The antibody Fv followed here covered a mixed surface on a DUF4359 domain-containing protein from Kordia: a stretch of strand, its adjoining loop, one face of a helix and the amino terminus. Aromatic and aliphatic side chains lay there among charged ones.

Target sequence: MRLILITIISLITFSVSAQSKDEIIKELESVLKKHCISTQLKNAEIYYNTEEKIFDFGTRYNLRTTKLTYEFAGTAQEPIHMLQFVRDEKPNSSTSFFFDTKKSVYRVLDLIYLLKKLE

Starting Fv: VH: EVQLVESGGGLVKPGGSLRLSCAASGFNINKNEMHWVRQAPGKGLEWVSSIDEIGDNTYYADSVKGRFTISRDNSGNSLFLQMNSLRVEDTAVYYCAREKMKIDDGGPEETLDNWGQGTLVTVSS VL: QSVLTQTPSASGTPGQRVTISCSGSRSNIGDNNVYWFQQFPGAAPQLLIYRNDLRPSGVPARFSGSKSDTSASLAISGLRSEDEAHYYCAAWDSSLDTWVFGGGTKVTVL

Computed backbone of the complex, before any changes:
Amino acid sequence: MRLILITIISLITFSVSAQSKDEIIKELESVLKKHCISTQLKNAEIYYNTEEKIFDFGTRYNLRTTKLTYEFAGTAQEPIHMLQFVRDEKPNSSTSFFFDTKKSVYRVLDLIYLLKKLE
Amino acid sequence: EVQLVESGGGLVKPGGSLRLSCAASGFNINKNEMHWVRQAPGKGLEWVSSIDEIGDNTYYADSVKGRFTISRDNSGNSLFLQMNSLRVEDTAVYYCAREKMKIDDGGPEETLDNWGQGTLVTVSS
Amino acid sequence: QSVLTQTPSASGTPGQRVTISCSGSRSNIGDNNVYWFQQFPGAAPQLLIYRNDLRPSGVPARFSGSKSDTSASLAISGLRSEDEAHYYCAAWDSSLDTWVFGGGTKVTVL
């Protein structure tokens, strides 16, 4: 499990020189569609402003001032992996994504990391 | 506040058994992968065993495979280590530790962010 | 016997810089991130450095980590008497599929 997650992250960060913003966003939307359990967020259209680091899926988050947190929120019969966007200045103003696998959370986080590296 | 408290250590003869317990407070243990790590007197740390959030996957160091069993009771917010066929080289302070995914500018990373105070197991004739 | 090899001891006077080394292999330090733990006598280890060189909240900036090839270093600048402790490196080992630790370095403040 940890080996697979580390390998996937390493392969993404080292494989091809920078993916374009559009390629990263397309993959993000694909992971949401396949693995996000939340009906409205599953089909979100994603926009990213590289200069201001604004991540927008219908709700806008400044990635410089947003904390991302992970928590297992399910059971053996219904595994639920929660990824939460929490604003530093408004901690009760948050968005939770629910995924069916921990691997998909790692994939989303890796893609967000690649977006943050764009200039 | 997050706390982990180990118990069940003691003196046992080679070939004996002990069951260690780790009581968690300040968080729900079912949210985290949990670990046992041991430290022989005057020596370094050695990873012993891990268990996932629901108990479906367990992992063991080669030195303890077949002799030790990790388990969890999520309703009782507790982690356990059943130690059988104990050997002198199993003498150590045993720590339970919480694994948490830390997310920062470098991406996600698993860390052992909280440890208990440890419980001493002495295996001696 | 630890999988990662650390210098067994280091010492300095208050204000000096002390460096601790940790040597591993490609399957651990080479391919994976390095962690450092601080352990005071009679206490549990505490996370000091993660992801090679990052400090958790509350860890002073005088602690710094680095990694090159299959080796890692922890540096303590501005050494203080409260830094007297054991320091352990750790990493995931992709060949063994387990966490591996160093044998520890005792830092003594003279």

All structures and effects on binding described here were computed, not measured. Binder residues carry H: or L: for the heavy or light chain, numbered sequentially along each, and target residues have no prefix.

At the start, H:Met101, H:Ile103 and H:Pro108 of CDR-H3 lay across strand and helix, while CDR-H2 met Phe72. Salt bridges tied the binder to Glu71, Lys102 and Lys116. Each trial altered the best design so far, called the baseline.

## Trial 1: H:Glu53 and H:Tyr59

With serine in place of H:Glu53 and phenylalanine in place of H:Tyr59, predicted binding was disfavoured. The glutamate had rested against Phe72 and paired with Lys102, whereas the tyrosine had no steady contact. Serine may have been too small to cover Phe72, but the variant gave no reliable pose to confirm this.

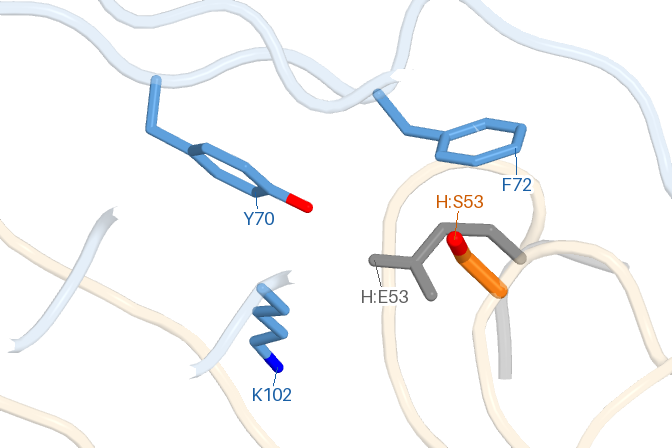
Serine (orange) in place of H:Glu53 (gray), with target residues Tyr70, Phe72 and Lys102 in blue. Throughout, dashed lines are the polar contacts of just the one model drawn; some don't hold up in repeat predictions, and the text doesn't count them.

## Trial 2: H:Glu110

Aspartate in place of H:Glu110 made a stronger predicted binder, which became the baseline. In CDR-H3, the glutamate had formed a salt bridge with Lys102 and both packed against and hydrogen-bonded to Tyr106. Aspartate, one methylene shorter, kept only the hydrogen bond, and the pose shifted. These contacts alone did not explain the gain.

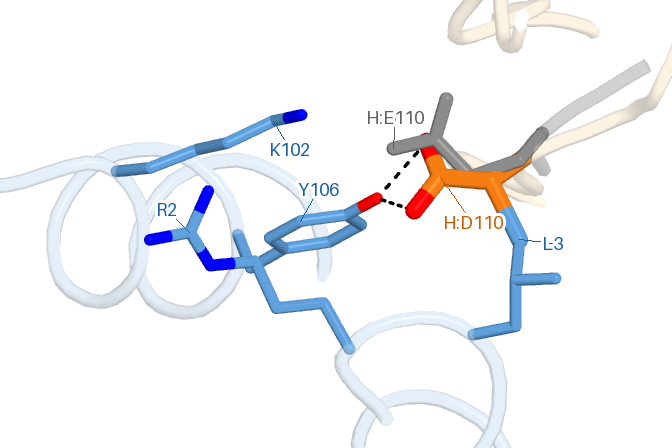
Aspartate in place of H:Glu110, with target Lys102 and Tyr106.

## Trial 3: H:Gly55

With histidine in place of H:Gly55, modelled binding deteriorated sharply. This CDR-H2 glycine had no steady target contact, and the variant could not be placed with confidence. Perhaps the loop, with the neighbours it then had, could not accommodate a ring.

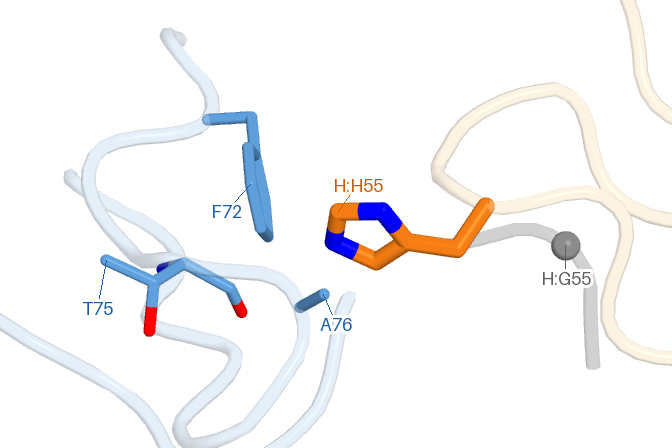
Histidine in place of H:Gly55, with target Phe72, Thr75 and Ala76.

## Trial 4: H:Ile54

Aspartate in place of H:Ile54 sent predicted affinity down. Isoleucine had lain against Phe72 and Ala76, and no dependable pose emerged without it. Burying a carboxylate beside nonpolar groups means stripping away its water, a cost this design apparently did not recover.

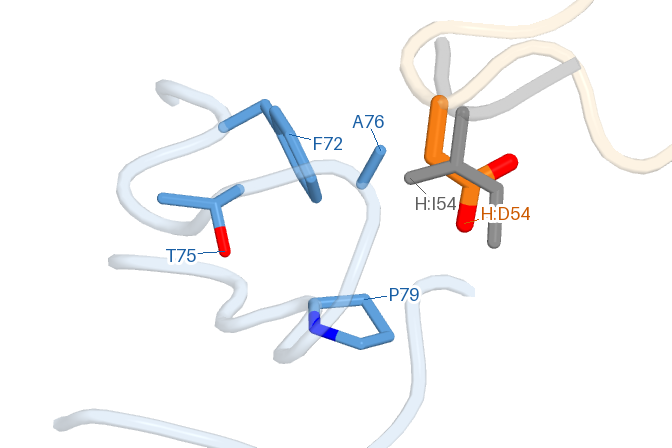
Aspartate in place of H:Ile54, with target Phe72, Ala76 and Pro79.

## Trial 5: H:Ile54 and H:Asp105

For aspartate in place of H:Ile54 together with glutamate in place of H:Asp105, the computed verdict was much worse. The original residues had supplied packing against Phe72 and Ala76 and a CDR-H3 salt bridge to Lys116. Although glutamate preserved the charge, it did not rescue the CDR-H2 substitution, and the pose was uncertain.

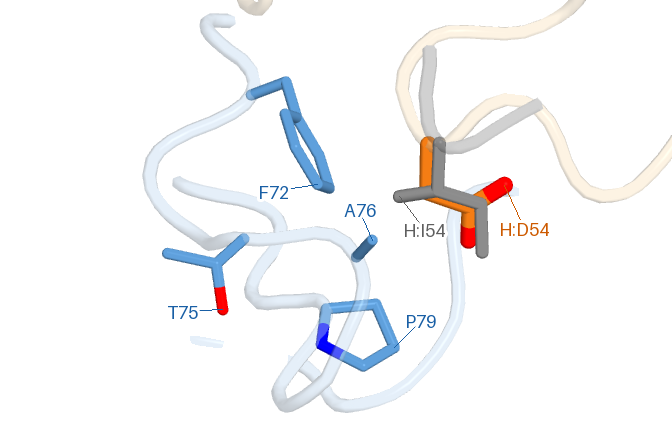
Aspartate in place of H:Ile54, with target Phe72, Thr75, Ala76 and Pro79.

## Trial 6: CDR-H1, CDR-H3 and CDR-L3

This trial put arginine in place of H:Asn30, tryptophan in place of H:Glu99, serine in place of H:Gly107 and alanine in place of L:Ser94. The modelled interaction was strongly disfavoured. The heavy-chain residues had only grazed Phe72, Lys102 and Tyr113, respectively, and L:Ser94 had no steady partner. Added bulk may have crowded the interface, but no trustworthy pose showed where.

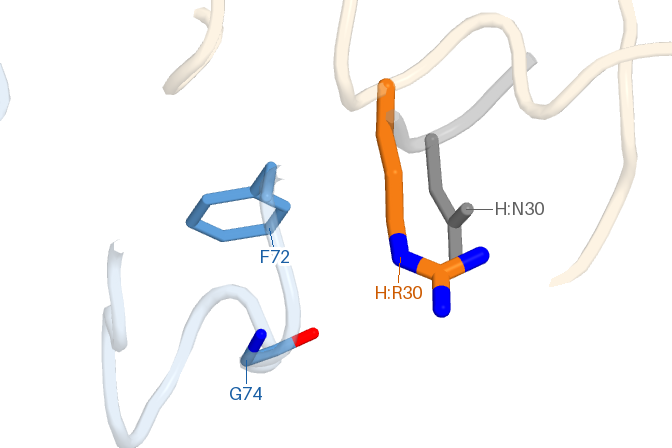
Arginine in place of H:Asn30, overlaid on the earlier pose, with target Phe72 and Gly74.

## Trial 7: CDR-H2 and H:Asp110

Glycine in place of H:Glu53, lysine in place of both H:Asn57 and H:Asp110, and tryptophan in place of H:Tyr59 made a far weaker predicted binder. H:Glu53 had paired with Lys102 and H:Asp110 had hydrogen-bonded to Tyr106, while the others made little or no contact. No convincing pose resulted, possibly because removing acids and adding lysines repelled Lys102 and Arg2.

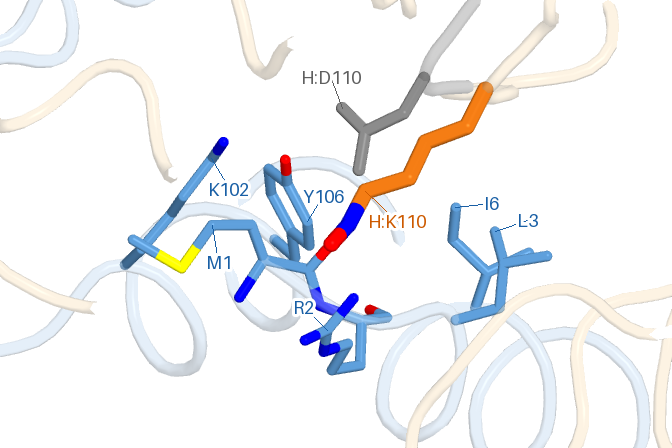
Lysine in place of H:Asp110, with target Arg2, Lys102 and Tyr106.

## Trial 8: Loops of both chains

Aspartate in place of H:Ile54 and glutamate in place of H:Asp105 returned, joined by glutamine in place of L:Tyr35 and glutamate in place of L:Asp97. Relative to the baseline, predicted binding improved, and all four were carried forward.

In a shifted pose, H:Asp54 still lay against Phe72 and Ala76, and the longer H:Glu105 packed along Lys116 while keeping the salt bridge. Since the heavy-chain pair alone had fared badly in trial 5, one or both light-chain substitutions made the difference. Neither new light-chain residue touched the target steadily, suggesting an indirect effect.

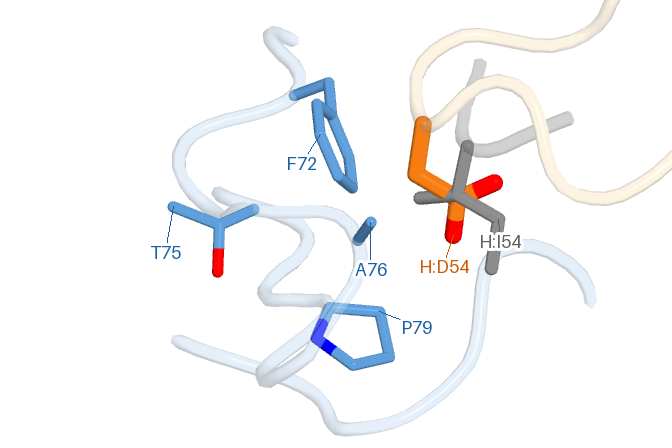
Aspartate in place of H:Ile54, shown with target Phe72, Ala76 and Pro79.

## Trial 9: H:Asn30 and H:Gly106

With aspartate in place of H:Asn30 and arginine in place of H:Gly106, computed affinity fell. Arginine reached from CDR-H3 to lie against Tyr113, a contact glycine had lacked, while H:Asp30 still brushed Phe72 but no longer Gly74. The cost of either new charge may have outweighed the added packing.

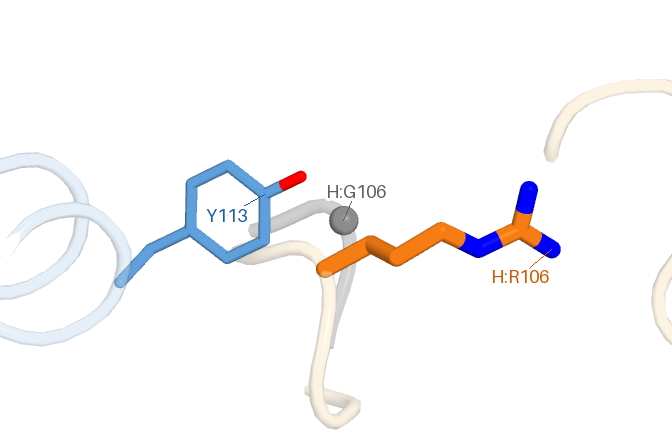
Arginine in place of H:Gly106, with target Tyr113.

## Trial 10: H:Glu99 and H:Gly106

The prediction for glutamine in place of H:Glu99 and leucine in place of H:Gly106 was, in a word, better, and both entered the baseline. Leucine met Tyr113 with an uncharged side chain suited to an aromatic ring, while glutamine, like the glutamate, only skimmed Lys102.

The pose shifted too. H:Asp54 left Phe72 and hydrogen-bonded to His81, H:Gly55 formed a backbone-to-backbone hydrogen bond with Ala76, and H:Ile103 gained packing against Tyr70. The benefit could not be assigned to either substitution alone.

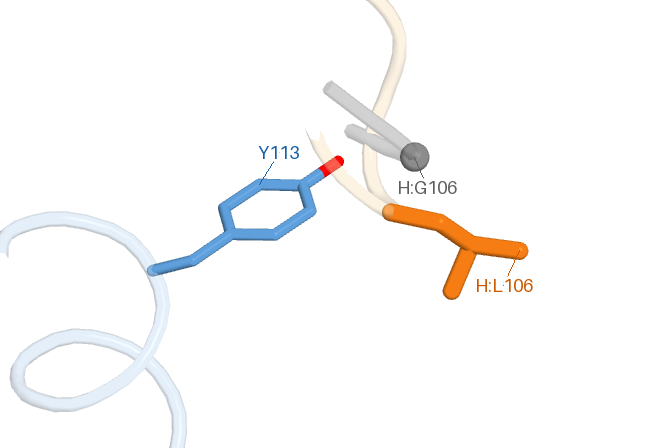
Leucine in place of H:Gly106, with target Tyr113.

## Trial 11: CDR-H1, CDR-H3 and CDR-L1

Next came phenylalanine in place of H:Lys31, leucine in place of H:Met101, valine in place of H:Asp104 and methionine in place of L:Asn32. The predicted interaction was heavily disfavoured. Phenylalanine could not reproduce the lysine's salt bridge to Glu71, and branched leucine may have fitted poorly where flexible methionine had lain among Tyr70, Lys102 and Tyr106. H:Asp104 had made a backbone hydrogen bond to Tyr113, and L:Asn32 had scarcely reached Ile6. Without a reliable pose, the cause stayed open.

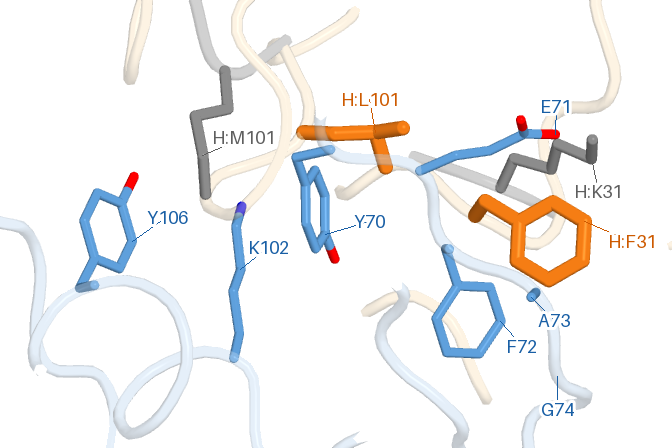
Phenylalanine in place of H:Lys31 and leucine in place of H:Met101, overlaid on the earlier pose, with target Tyr70, Glu71, Lys102 and Tyr106.

## Trial 12: H:Glu53 and H:Gly55

Proline in place of H:Glu53 and histidine in place of H:Gly55 gave a stronger modelled binder, and both were kept. Proline stayed against Phe72 but gave up the salt bridge to Lys102, so that bridge was dispensable here. Histidine retained the backbone bond with Ala76 and added packing against Pro79.

The same histidine had been costly in trial 3. Proline may have shaped the loop to accept it, or the intervening substitutions and pose shifts may have made room.

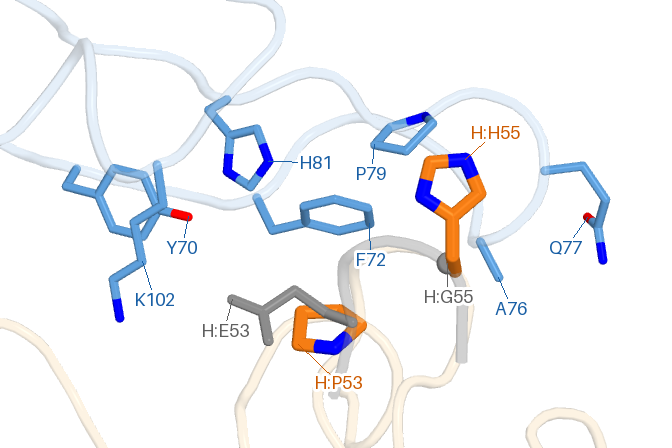
Proline in place of H:Glu53 and histidine in place of H:Gly55, with target Phe72, Ala76, Pro79 and Lys102.

## Trial 13: H:Asp56 and H:Asp104

With tyrosine in place of both H:Asp56 and H:Asp104, expected binding deteriorated greatly. H:Asp56 had lightly touched Ala76, and H:Asp104 had made the backbone hydrogen bond to Tyr113. The complex could not be modelled confidently, but large rings or the loss of negative charge might have unsettled either loop.

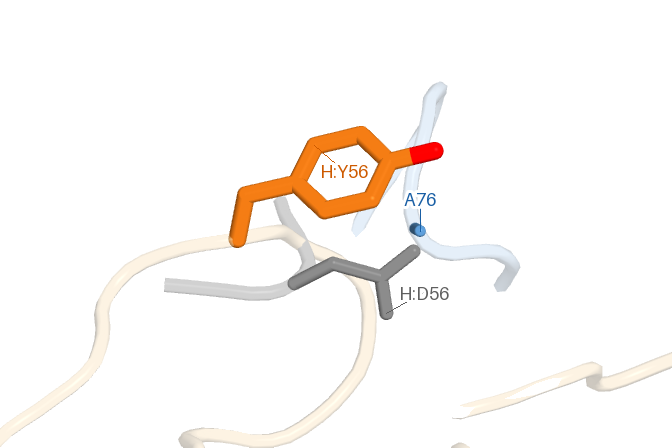
Tyrosine in place of H:Asp56, overlaid on the earlier pose, with target Ala76.

## Trial 14: H:Asp104 and H:Glu105

Arginine in place of H:Asp104 and histidine in place of H:Glu105 sent predicted affinity steeply down. The aspartate had held its backbone bond to Tyr113, while the glutamate by then only grazed Tyr113 and Lys116. No secure pose was found; making this acidic stretch basic near Lys116 was plausibly unfavourable.

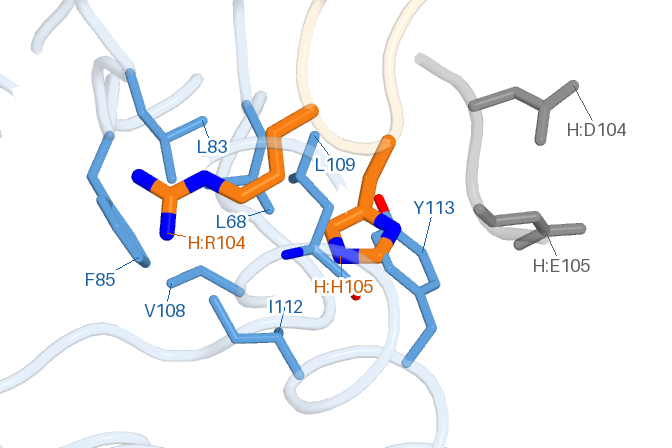
Arginine in place of H:Asp104 and histidine in place of H:Glu105, overlaid on the earlier pose, with target Leu68, Leu109 and Tyr113.

## The final design and the target's preferences

The best design was that of trial 12: VH: EVQLVESGGGLVKPGGSLRLSCAASGFNINKNEMHWVRQAPGKGLEWVSSIDPDHDNTYYADSVKGRFTISRDNSGNSLFLQMNSLRVEDTAVYYCARQKMKIDELGPEDTLDNWGQGTLVTVSS VL: QSVLTQTPSASGTPGQRVTISCSGSRSNIGDNNVQWFQQFPGAAPQLLIYRNDLRPSGVPARFSGSKSDTSASLAISGLRSEDEAHYYCAAWDSSLETWVFGGGTKVTVL

Its predicted binding was far better than that of the starting Fv, and its interface was modelled with moderate confidence.

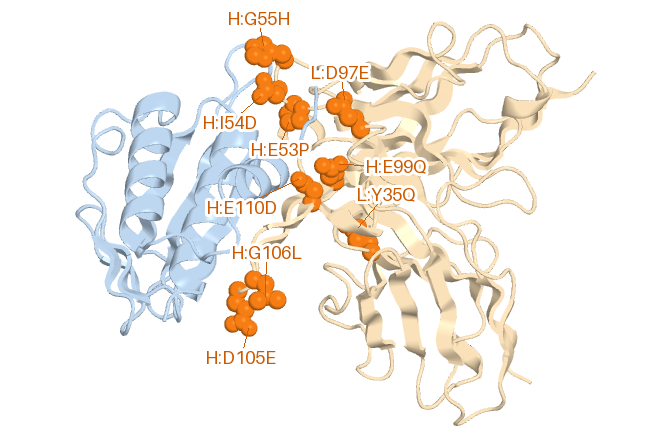
The whole final complex, with the target pale blue, the binder pale orange and side chains that differ from the start as orange spheres.

The predictions favoured a nonpolar CDR-H3 core, with H:Met101, H:Ile103 and H:Pro108 covering Leu68, Tyr70, Tyr106, Leu109 and Tyr113. Complementary charges surrounded it in the final model: H:Lys31 paired with Glu71, H:Glu33 with Arg2, and H:Asp110 with Lys102. That short acid, which also hydrogen-bonded to Tyr106, was the only substitution to help when tried alone. Aromatic H:Tyr59 and L:Trp92 lay against Arg2.

In CDR-H2, the favoured combination was H:Pro53 against Phe72, H:Asp54 hydrogen-bonded to His81, and H:His55 against Pro79. The last two were harmful when introduced singly, so they should not be transplanted alone.

The predictions argued against replacing H:Asp104, losing H:Lys31 with H:Met101, shrinking H:53 to serine or glycine, and adding positive charge to CDR-H3, although each warning came from variants with several substitutions.